The starting design was an antibody Fv modelled against a peptidase inhibitor family I36 protein from Actinomycetes. All structures and binding changes described here were computational predictions, not experimental observations.

Target: MRNRRMALGLVTSAAAAVALSSAGTAQAAPTGAADANGPSGCNNNVCVYTAYTGSGYQVWAEFDHSSVQDGHLDVWGPGLSRRSSPNGYWPAGHDTQRWSGQGDGQVCAEGWSRYGGQWHSVGLPCVTI

Starting design: VH: EVQLVESGGGLVQPGGSLRLSCATSGFTFSDYWMSWVRQAPGKGLVWIGEVDPDGDIVNYTPSLKDQFTISRDNAKNTLYLQMNSLRAEDTAVYYCTRIPTGPNGGNIGYLDYWGQGTLVTVSS VL: DIQMTQSPSSLSASVGDRVTITCRASQDIRRKLNWYQQKPGKAPKLLIYYADSLQSGVPSRFSGSGSGTDFTFTISSLQPEDIATYYCQQYYRIRYTFGQGTKLEIK

The predicted pose of the binder on its target:
Amino acid sequence: MRNRRMALGLVTSAAAAVALSSAGTAQAAPTGAADANGPSGCNNNVCVYTAYTGSGYQVWAEFDHSSVQDGHLDVWGPGLSRRSSPNGYWPAGHDTQRWSGQGDGQVCAEGWSRYGGQWHSVGLPCVTI
Amino acid sequence: EVQLVESGGGLVQPGGSLRLSCATSGFTFSDYWMSWVRQAPGKGLVWIGEVDPDGDIVNYTPSLKDQFTISRDNAKNTLYLQMNSLRAEDTAVYYCTRIPTGPNGGNIGYLDYWGQGTLVTVSS
Amino acid sequence: DIQMTQSPSSLSASVGDRVTITCRASQDIRRKLNWYQQKPGKAPKLLIYYADSLQSGVPSRFSGSGSGTDFTFTISSLQPEDIATYYCQQYYRIRYTFGQGTKLEIK
Repeated sequence: MRNRRMALGLVTSAAAAVALSSAGTAQAAPTGAADANGPSGCNNNVCVYTAYTGSGYQVWAEFDHSSVQDGHLDVWGPGLSRRSSPNGYWPAGHDTQRWSGQGDGQVCAEGWSRYGGQWHSVGLPCVTI
Repeated sequence: EVQLVESGGGLVQPGGSLRLSCATSGFTFSDYWMSWVRQAPGKGLVWIGEVDPDGDIVNYTPSLKDQFTISRDNAKNTLYLQMNSLRAEDTAVYYCTRIPTGPNGGNIGYLDYWGQGTLVTVSS
Repeated sequence: DIQMTQSPSSLSASVGDRVTITCRASQDIRRKLNWYQQKPGKAPKLLIYYADSLQSGVPSRFSGSGSGTDFTFTISSLQPEDIATYYCQQYYRIRYTFGQGTKLEIK
């Protein structure tokens, strides 16, 4: 499962007895709609891509030209702590999910490949948002 | 069998609004990016936009983003296109399309299944 | 935005001929390019993705190649059922664009 959907740890907090009315379910407008391409860049076997949104940016990454048999991609940036893709087989050119952040600064990705029992960084592109 | 069935097309006056629906079946709708594409009579394909599996991320062709809104209802396995301020140049067949987003976590950017399309005619 | 230009706009060829259609991007799109077939009166069908990968169920006479800005689509031996309009489509970053299409007819 590429999105890390953890089993819910159920801590019932007796927070709100907000009476849920029978009002129809409002269709939530999509958040994070991209307005424009942001900067992108590649380093070694990893590329990072960004897009601007009305409230910030989106980021995603890929392995550039060589498939990784056992590995993952990390991204981070302003308003976005390090996020990791699922570990496993990654064909070249296949994108991670997209993550959202906000603020100005460097947005980076890092690709990891496991071989010989050890993890190896195979690229660390950064771009300025 | 993967099926995408568009509905809601028809005749509308200039300045009018229309909402298209795309009913889906034969796959886990909430796992996939979905997209709309249109084709004016005798013309080529124009990408309108896309929405991610959760409905959180939407991308549009820039000239259309103020006029069109893409949304989805995963409980109903349905993709929507809201079209506003319609003009004669919006006359087209509108296609619902699917983008693979399987276990590898990404949008691969190709449209592997297409509906039959629904015709929207904007005319006075 | 990225513009995709197909050549030729139309062509006629005989059964058994090798057919080549080209697609040029206005900027480097790496290998983020797909090819679609649209038969008259029908929705488009994906043939090739990521420049050269053949979609499942597509006959091996169809192929693609290229990277960067210049891409080629080939039918190695034209068949009667290949009458269609062919489109390239780029997906570099957040926006997709299609080429204007190439109409293929059989002589």

Residues are numbered sequentially along each chain, not by an antibody scheme.

Light-chain CDR-L1 faced an acidic patch, where R30 formed salt bridges with target E62 and D64, and K32 with target E62 and D95. In CDR-L3, light-chain Y92, R93, I94 and R95 lay across target residues that included D35, N37, Y49 and W60. Heavy-chain W33, E50 and I57 gathered around target R98.

## Variant 1: heavy-chain N104G

In silico, the N104G variant's affinity improved over the starting design, and it became the baseline. This CDR-H3 asparagine had only grazed target W90 and D95, and the glycine was similarly loose against target P86 and Q97. The contacts did not explain the gain, though glycine may have let the loop adopt a less strained shape.

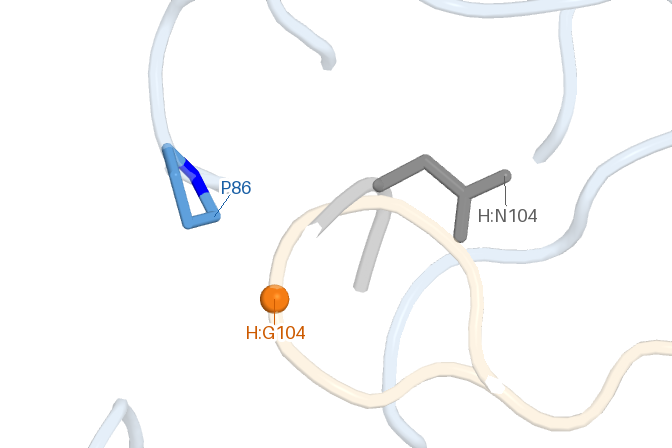
Heavy-chain N104G near target P86, with the old binder overlaid on the new pose (old side chain gray, new residue orange, target blue). The close-ups each come from a single predicted structure, whose polar contacts are dashed; some don't hold up in repeat predictions, and the text doesn't count them.

## Variant 2: heavy-chain D56H and G104H

Checked in silico, D56H with G104H looked like a major downgrade, and the baseline stood. Heavy-chain position 56, in CDR-H2, stayed in faint contact with target T31 and G32. Heavy-chain H104 settled against target P86, G88 and W90, hydrogen-bonding to W90 and the Y89 backbone, and the pose shifted. Accommodating the ring may have cost more than these contacts returned, but neither mutation was tested alone.

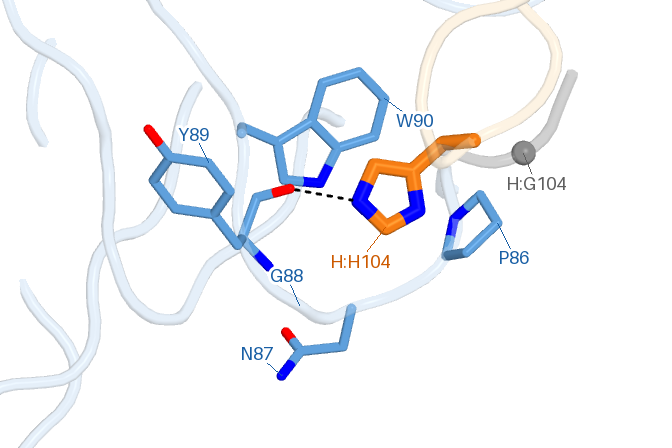
Heavy-chain G104H beside the target stretch from P86 to W90.

## Variant 3: heavy-chain Y110F

Y110F left the binder's predicted affinity about the same and was not kept. Neither ring made lasting contact with the target from this CDR-H3 position, so the tyrosine hydroxyl probably had little to contribute.

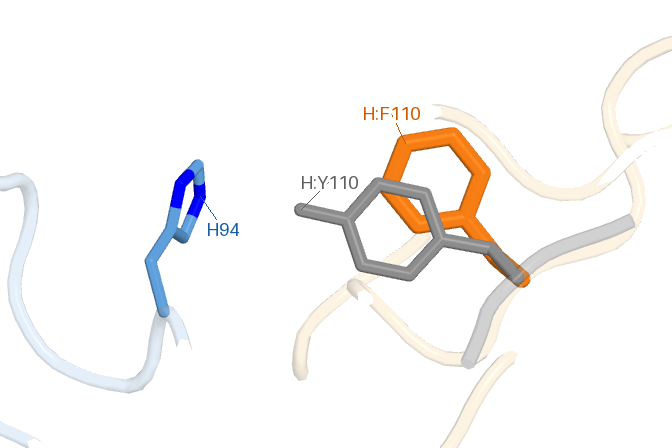
Heavy-chain Y110F with target H94.

## Variant 4: heavy-chain I57E

Carrying I57E, the binder was predicted to bind worse than the baseline. The CDR-H2 isoleucine had rested against target Q58 and R98. Glutamate touched target G32, hydrogen-bonded to Q58 and formed a salt bridge with R98, but heavy-chain W33 lost its packing against that arginine. That loss, together with the cost of stripping water from a carboxylate, may have outweighed the new bonds. The isoleucine stayed.

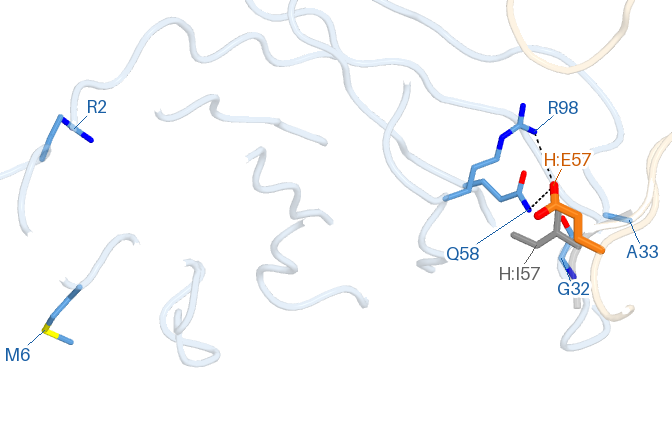
Heavy-chain I57E among target G32, Q58 and R98.

## Variant 5: light-chain R93L

For R93L, the prediction was reduced binding, so the arginine was retained. It had lain against target N37 and Y49 while hydrogen-bonding to S40 and the G38 backbone. Leucine preserved the packing and reached target W60, but its side chain could not form hydrogen bonds. Nearby, light-chain Y92 picked up a bond to target S40, while light-chain I94 lost its packing with target N37. The site appeared to reward polar contacts as well as bulk.

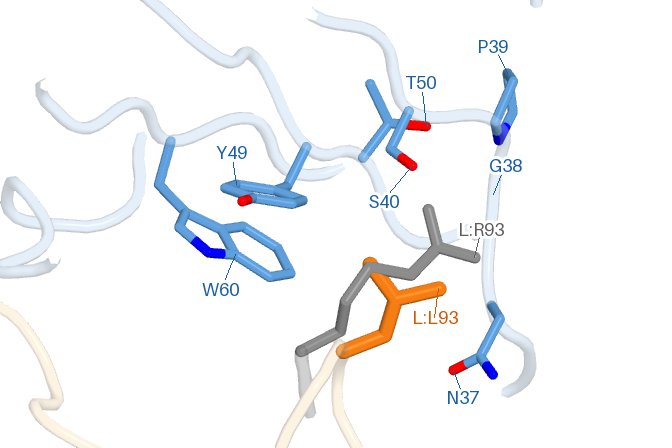
Light-chain R93L with target N37, G38, S40, Y49 and W60.

## Variant 6: heavy-chain D56S and light-chain I94R

D56S with I94R probably impaired binding severely, according to the model, and both were dropped. Heavy-chain D56 had been peripheral, whereas light-chain I94 had nestled among target A36, N37, A51 and W60. The variant could not be placed reliably on the target, leaving no new contacts to interpret. A long, charged side chain in that largely nonpolar site was a plausible but unproven cause.

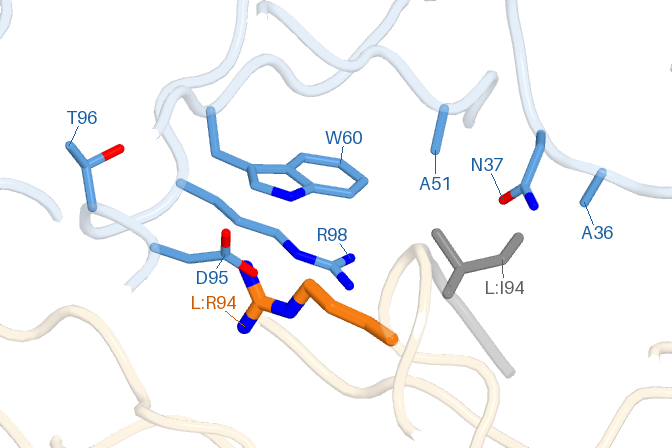
Light-chain I94R with target A36, N37, A51 and W60.

## Variant 7: heavy-chain P103Y, light-chain R93G and I94A

With P103Y, R93G and I94A, computed affinity declined relative to the baseline, which was kept. Heavy-chain Y103 extended the proline's contact with target W90 to P86, N87 and G88, and hydrogen-bonded to the N87 backbone. The shortened light-chain residues, however, gave up their packing and side-chain hydrogen bonds, with A94 bonding to target N37 through its backbone. The pose shifted, and light-chain R95 met target A36. The CDR-L3 losses may have outweighed anything the tyrosine offered.

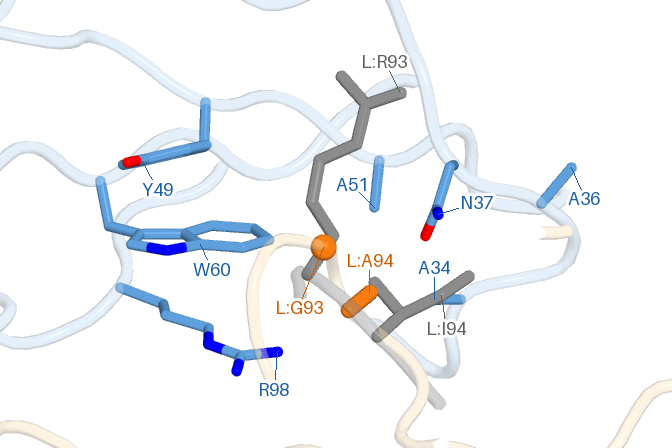
Light-chain R93G and I94A with target A36, N37, Y49 and W60.

## Variant 8: heavy-chain P100A, P103Y and I108L

Modelled together, P100A, P103Y and I108L looked like a large upgrade and formed the new baseline. Within CDR-H3, Y103 lay against target P86, N87 and W90 and again bonded to the N87 backbone. Heavy-chain L108 contacted target H94 as isoleucine had, and position 100 still had no stable contact. The tyrosine made the most visible difference, but removing prolines can also free a loop's backbone, so no single mutation could be credited.

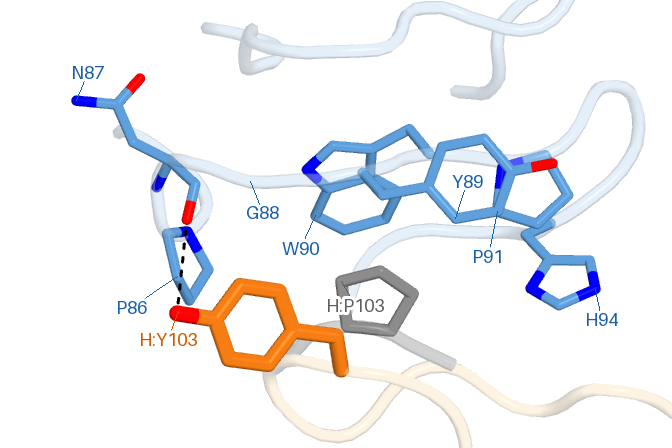
Heavy-chain P103Y beside target P86, N87 and W90.

## Variant 9: heavy-chain G55T and Y103P

G55T with Y103P rendered the binder more potent in the model, and both were carried forward. Heavy-chain T55 brushed target R2, Q58 and R98, where glycine had made no lasting contact. The restored proline retained only the packing with target P86. Heavy-chain I57 traded target R98 for A33, and light-chain Y50 gained target A92. These contacts did not clearly explain the improvement, but the tyrosine was evidently dispensable in this combination.

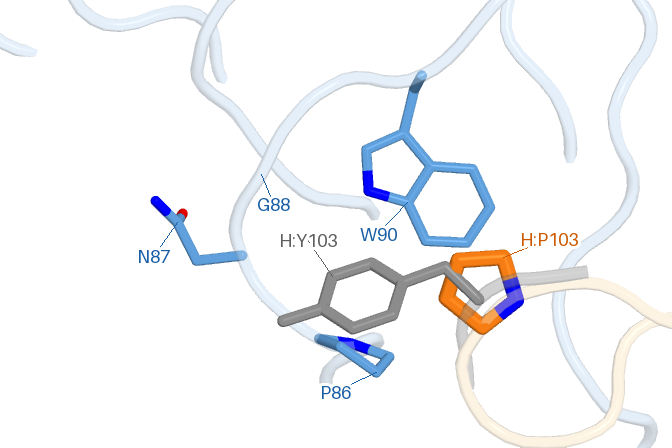
Heavy-chain Y103P beside target P86, N87, G88 and W90.

## Variant 10: light-chain R30Y, R93E and I94V

Carrying R30Y, R93E and I94V, the binder was expected to bind far worse than the baseline and was set aside. Light-chain Y30 touched target C42 but lacked the salt bridges to E62 and D64. Light-chain E93 kept only the packing with target N37, and the smaller V94 no longer reached target W60. Losing positive charge and adding a carboxylate near an acidic surface probably hurt, although the effects were not separated.

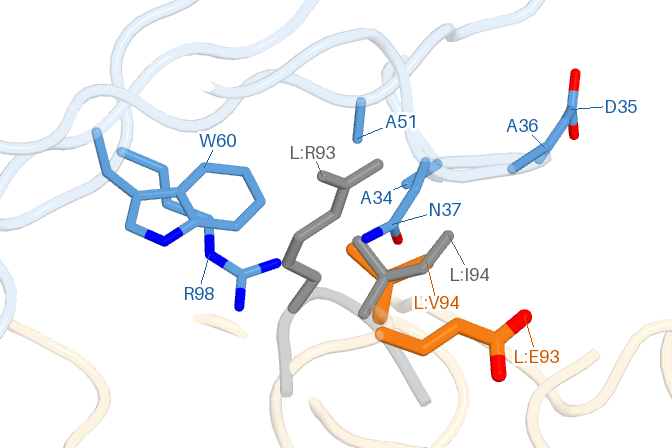
Light-chain R93E and I94V with target A34, A36, N37 and W60.

## Variant 11: heavy-chain P103M, G106T and N107Y

The predicted call on P103M, G106T and N107Y was sharply reduced binding, and none was adopted. Heavy-chain M103 kept the contact with target P86. Heavy-chain G106 and N107 had skimmed the target around D95 and T96. In their place, T106 leaned on target W90 and Y107 made a backbone hydrogen bond with target D95, while light-chain R93 lost a backbone bond to target R98. These modest changes did not account for so large a decline.

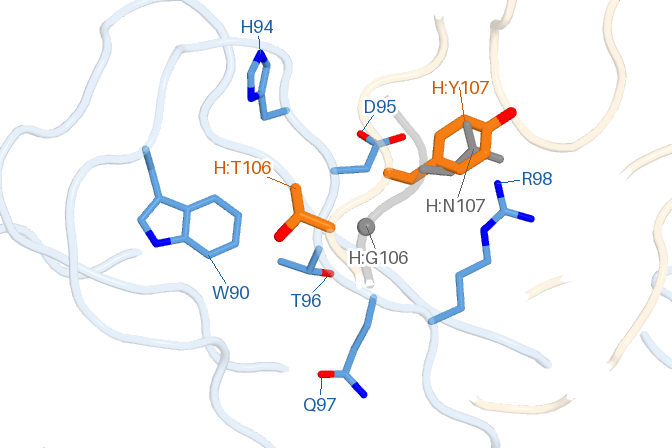
Heavy-chain G106T and N107Y with target W90, D95 and T96.

## Variant 12: light-chain Y92F

Y92F probably made no real difference to binding, by the model's estimate, and the tyrosine stayed. Either ring sat against target Y49, suggesting that the hydroxyl mattered little. A new backbone hydrogen bond between heavy-chain V58 and target G32 brought no evident net benefit.

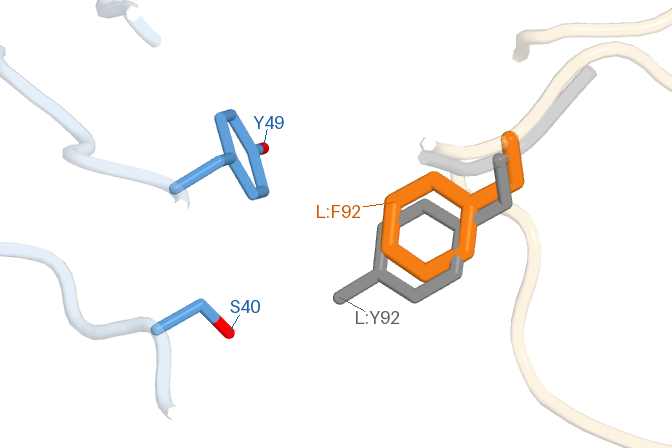
Light-chain Y92F with target S40 and Y49.

## Variant 13: heavy-chain D52E, G106M and L108S

In silico, the affinity of the D52E, G106M and L108S variant fell far below the baseline, which stood. Heavy-chain E52 turned a glancing contact into a hydrogen bond with the target R98 backbone. Heavy-chain M106 spread over target W90, P91 and H94, and S108 still touched that histidine. However, the pose moved, and contacts with target A33, P86 and G93 were lost elsewhere. The longer side chains may have displaced a better overall fit.

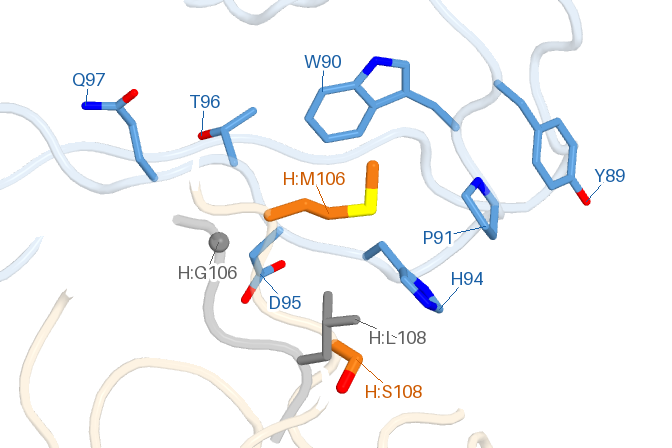
Heavy-chain G106M and L108S with target W90, P91 and H94.

## Variant 14: heavy-chain T55I, G106R and N107F

Checked computationally, T55I, G106R and N107F looked like a downgrade and were discarded. Each replaced a light touch with closer contact. Heavy-chain I55 made a backbone hydrogen bond to target T31, R106 bonded to target H94 and the Y89 backbone, and F107 engaged target D95. Meanwhile, heavy-chain I57 lost target A33 and light-chain Y50 lost target A92. Replacing heavy-chain G106 had again accompanied a decline, hinting that the loop relied on glycine's flexibility.

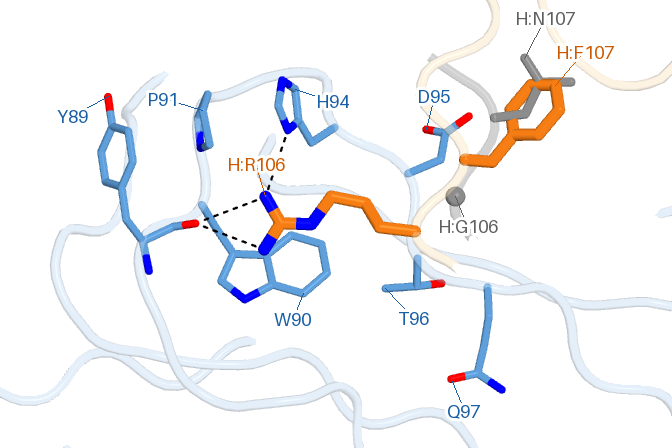
Heavy-chain G106R and N107F with target Y89, W90, H94 and D95.

## Variant 15: heavy-chain G104R and N107P, light-chain Y50N

G104R, N107P and Y50N rendered the binder much weaker in the prediction and were not kept. Heavy-chain R104 reached target G88, Y89 and W90, while P107 remained as loosely engaged as the asparagine. Light-chain N50 lost the tyrosine's packing against target A92 and G93, and contacts with target Y49, P86 and R98 disappeared elsewhere. Losing the aromatic ring, constraining CDR-H3, or both could have been responsible.

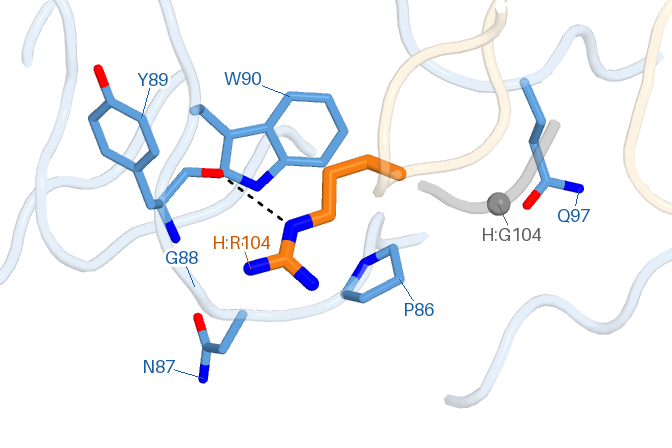
Heavy-chain G104R beside target G88, Y89 and W90.

## The final design and what the target favored

The best design was variant 9, predicted to bind far better than the start, with a confidently modelled interface. It carried heavy-chain G55T, P100A, N104G and I108L, and its light chain was unchanged.

Final design: VH: EVQLVESGGGLVQPGGSLRLSCATSGFTFSDYWMSWVRQAPGKGLVWIGEVDPDTDIVNYTPSLKDQFTISRDNAKNTLYLQMNSLRAEDTAVYYCTRIATGPGGGNLGYLDYWGQGTLVTVSS VL: DIQMTQSPSSLSASVGDRVTITCRASQDIRRKLNWYQQKPGKAPKLLIYYADSLQSGVPSRFSGSGSGTDFTFTISSLQPEDIATYYCQQYYRIRYTFGQGTKLEIK

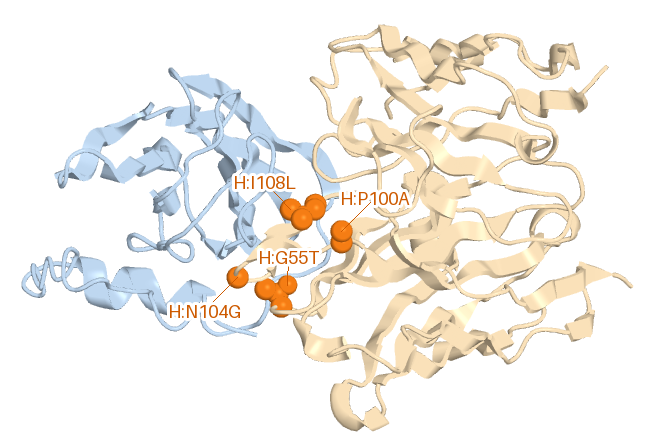
The final complex, with the target pale blue, the binder pale orange and the side chains that differ from the start as orange spheres.

On the light chain, the predictions favored positive residues at 30 and 32, facing target E62, D64 and D95. They also favored arginine at 93 for both packing and hydrogen bonds, and isoleucine at 94 against target A36, N37 and W60. Aromatic rings suited light-chain 50 and 92, with tyrosine or phenylalanine serving at 92. Of these positions, only 92 and 93 were tested alone.

On the heavy chain, the favored interface used W33 against target R98, nonpolar I57 near target Q58, P103 against target P86 and L108 against target H94. Glycine was preferred at heavy-chain 104 and, on the evidence of combined mutations, at 106. The predictions argued against acidic residues at heavy-chain 57 or light-chain 93, against shrinking or charging light-chain 94, and against bulk at heavy-chain 104, 106 and 107, even where it added contacts.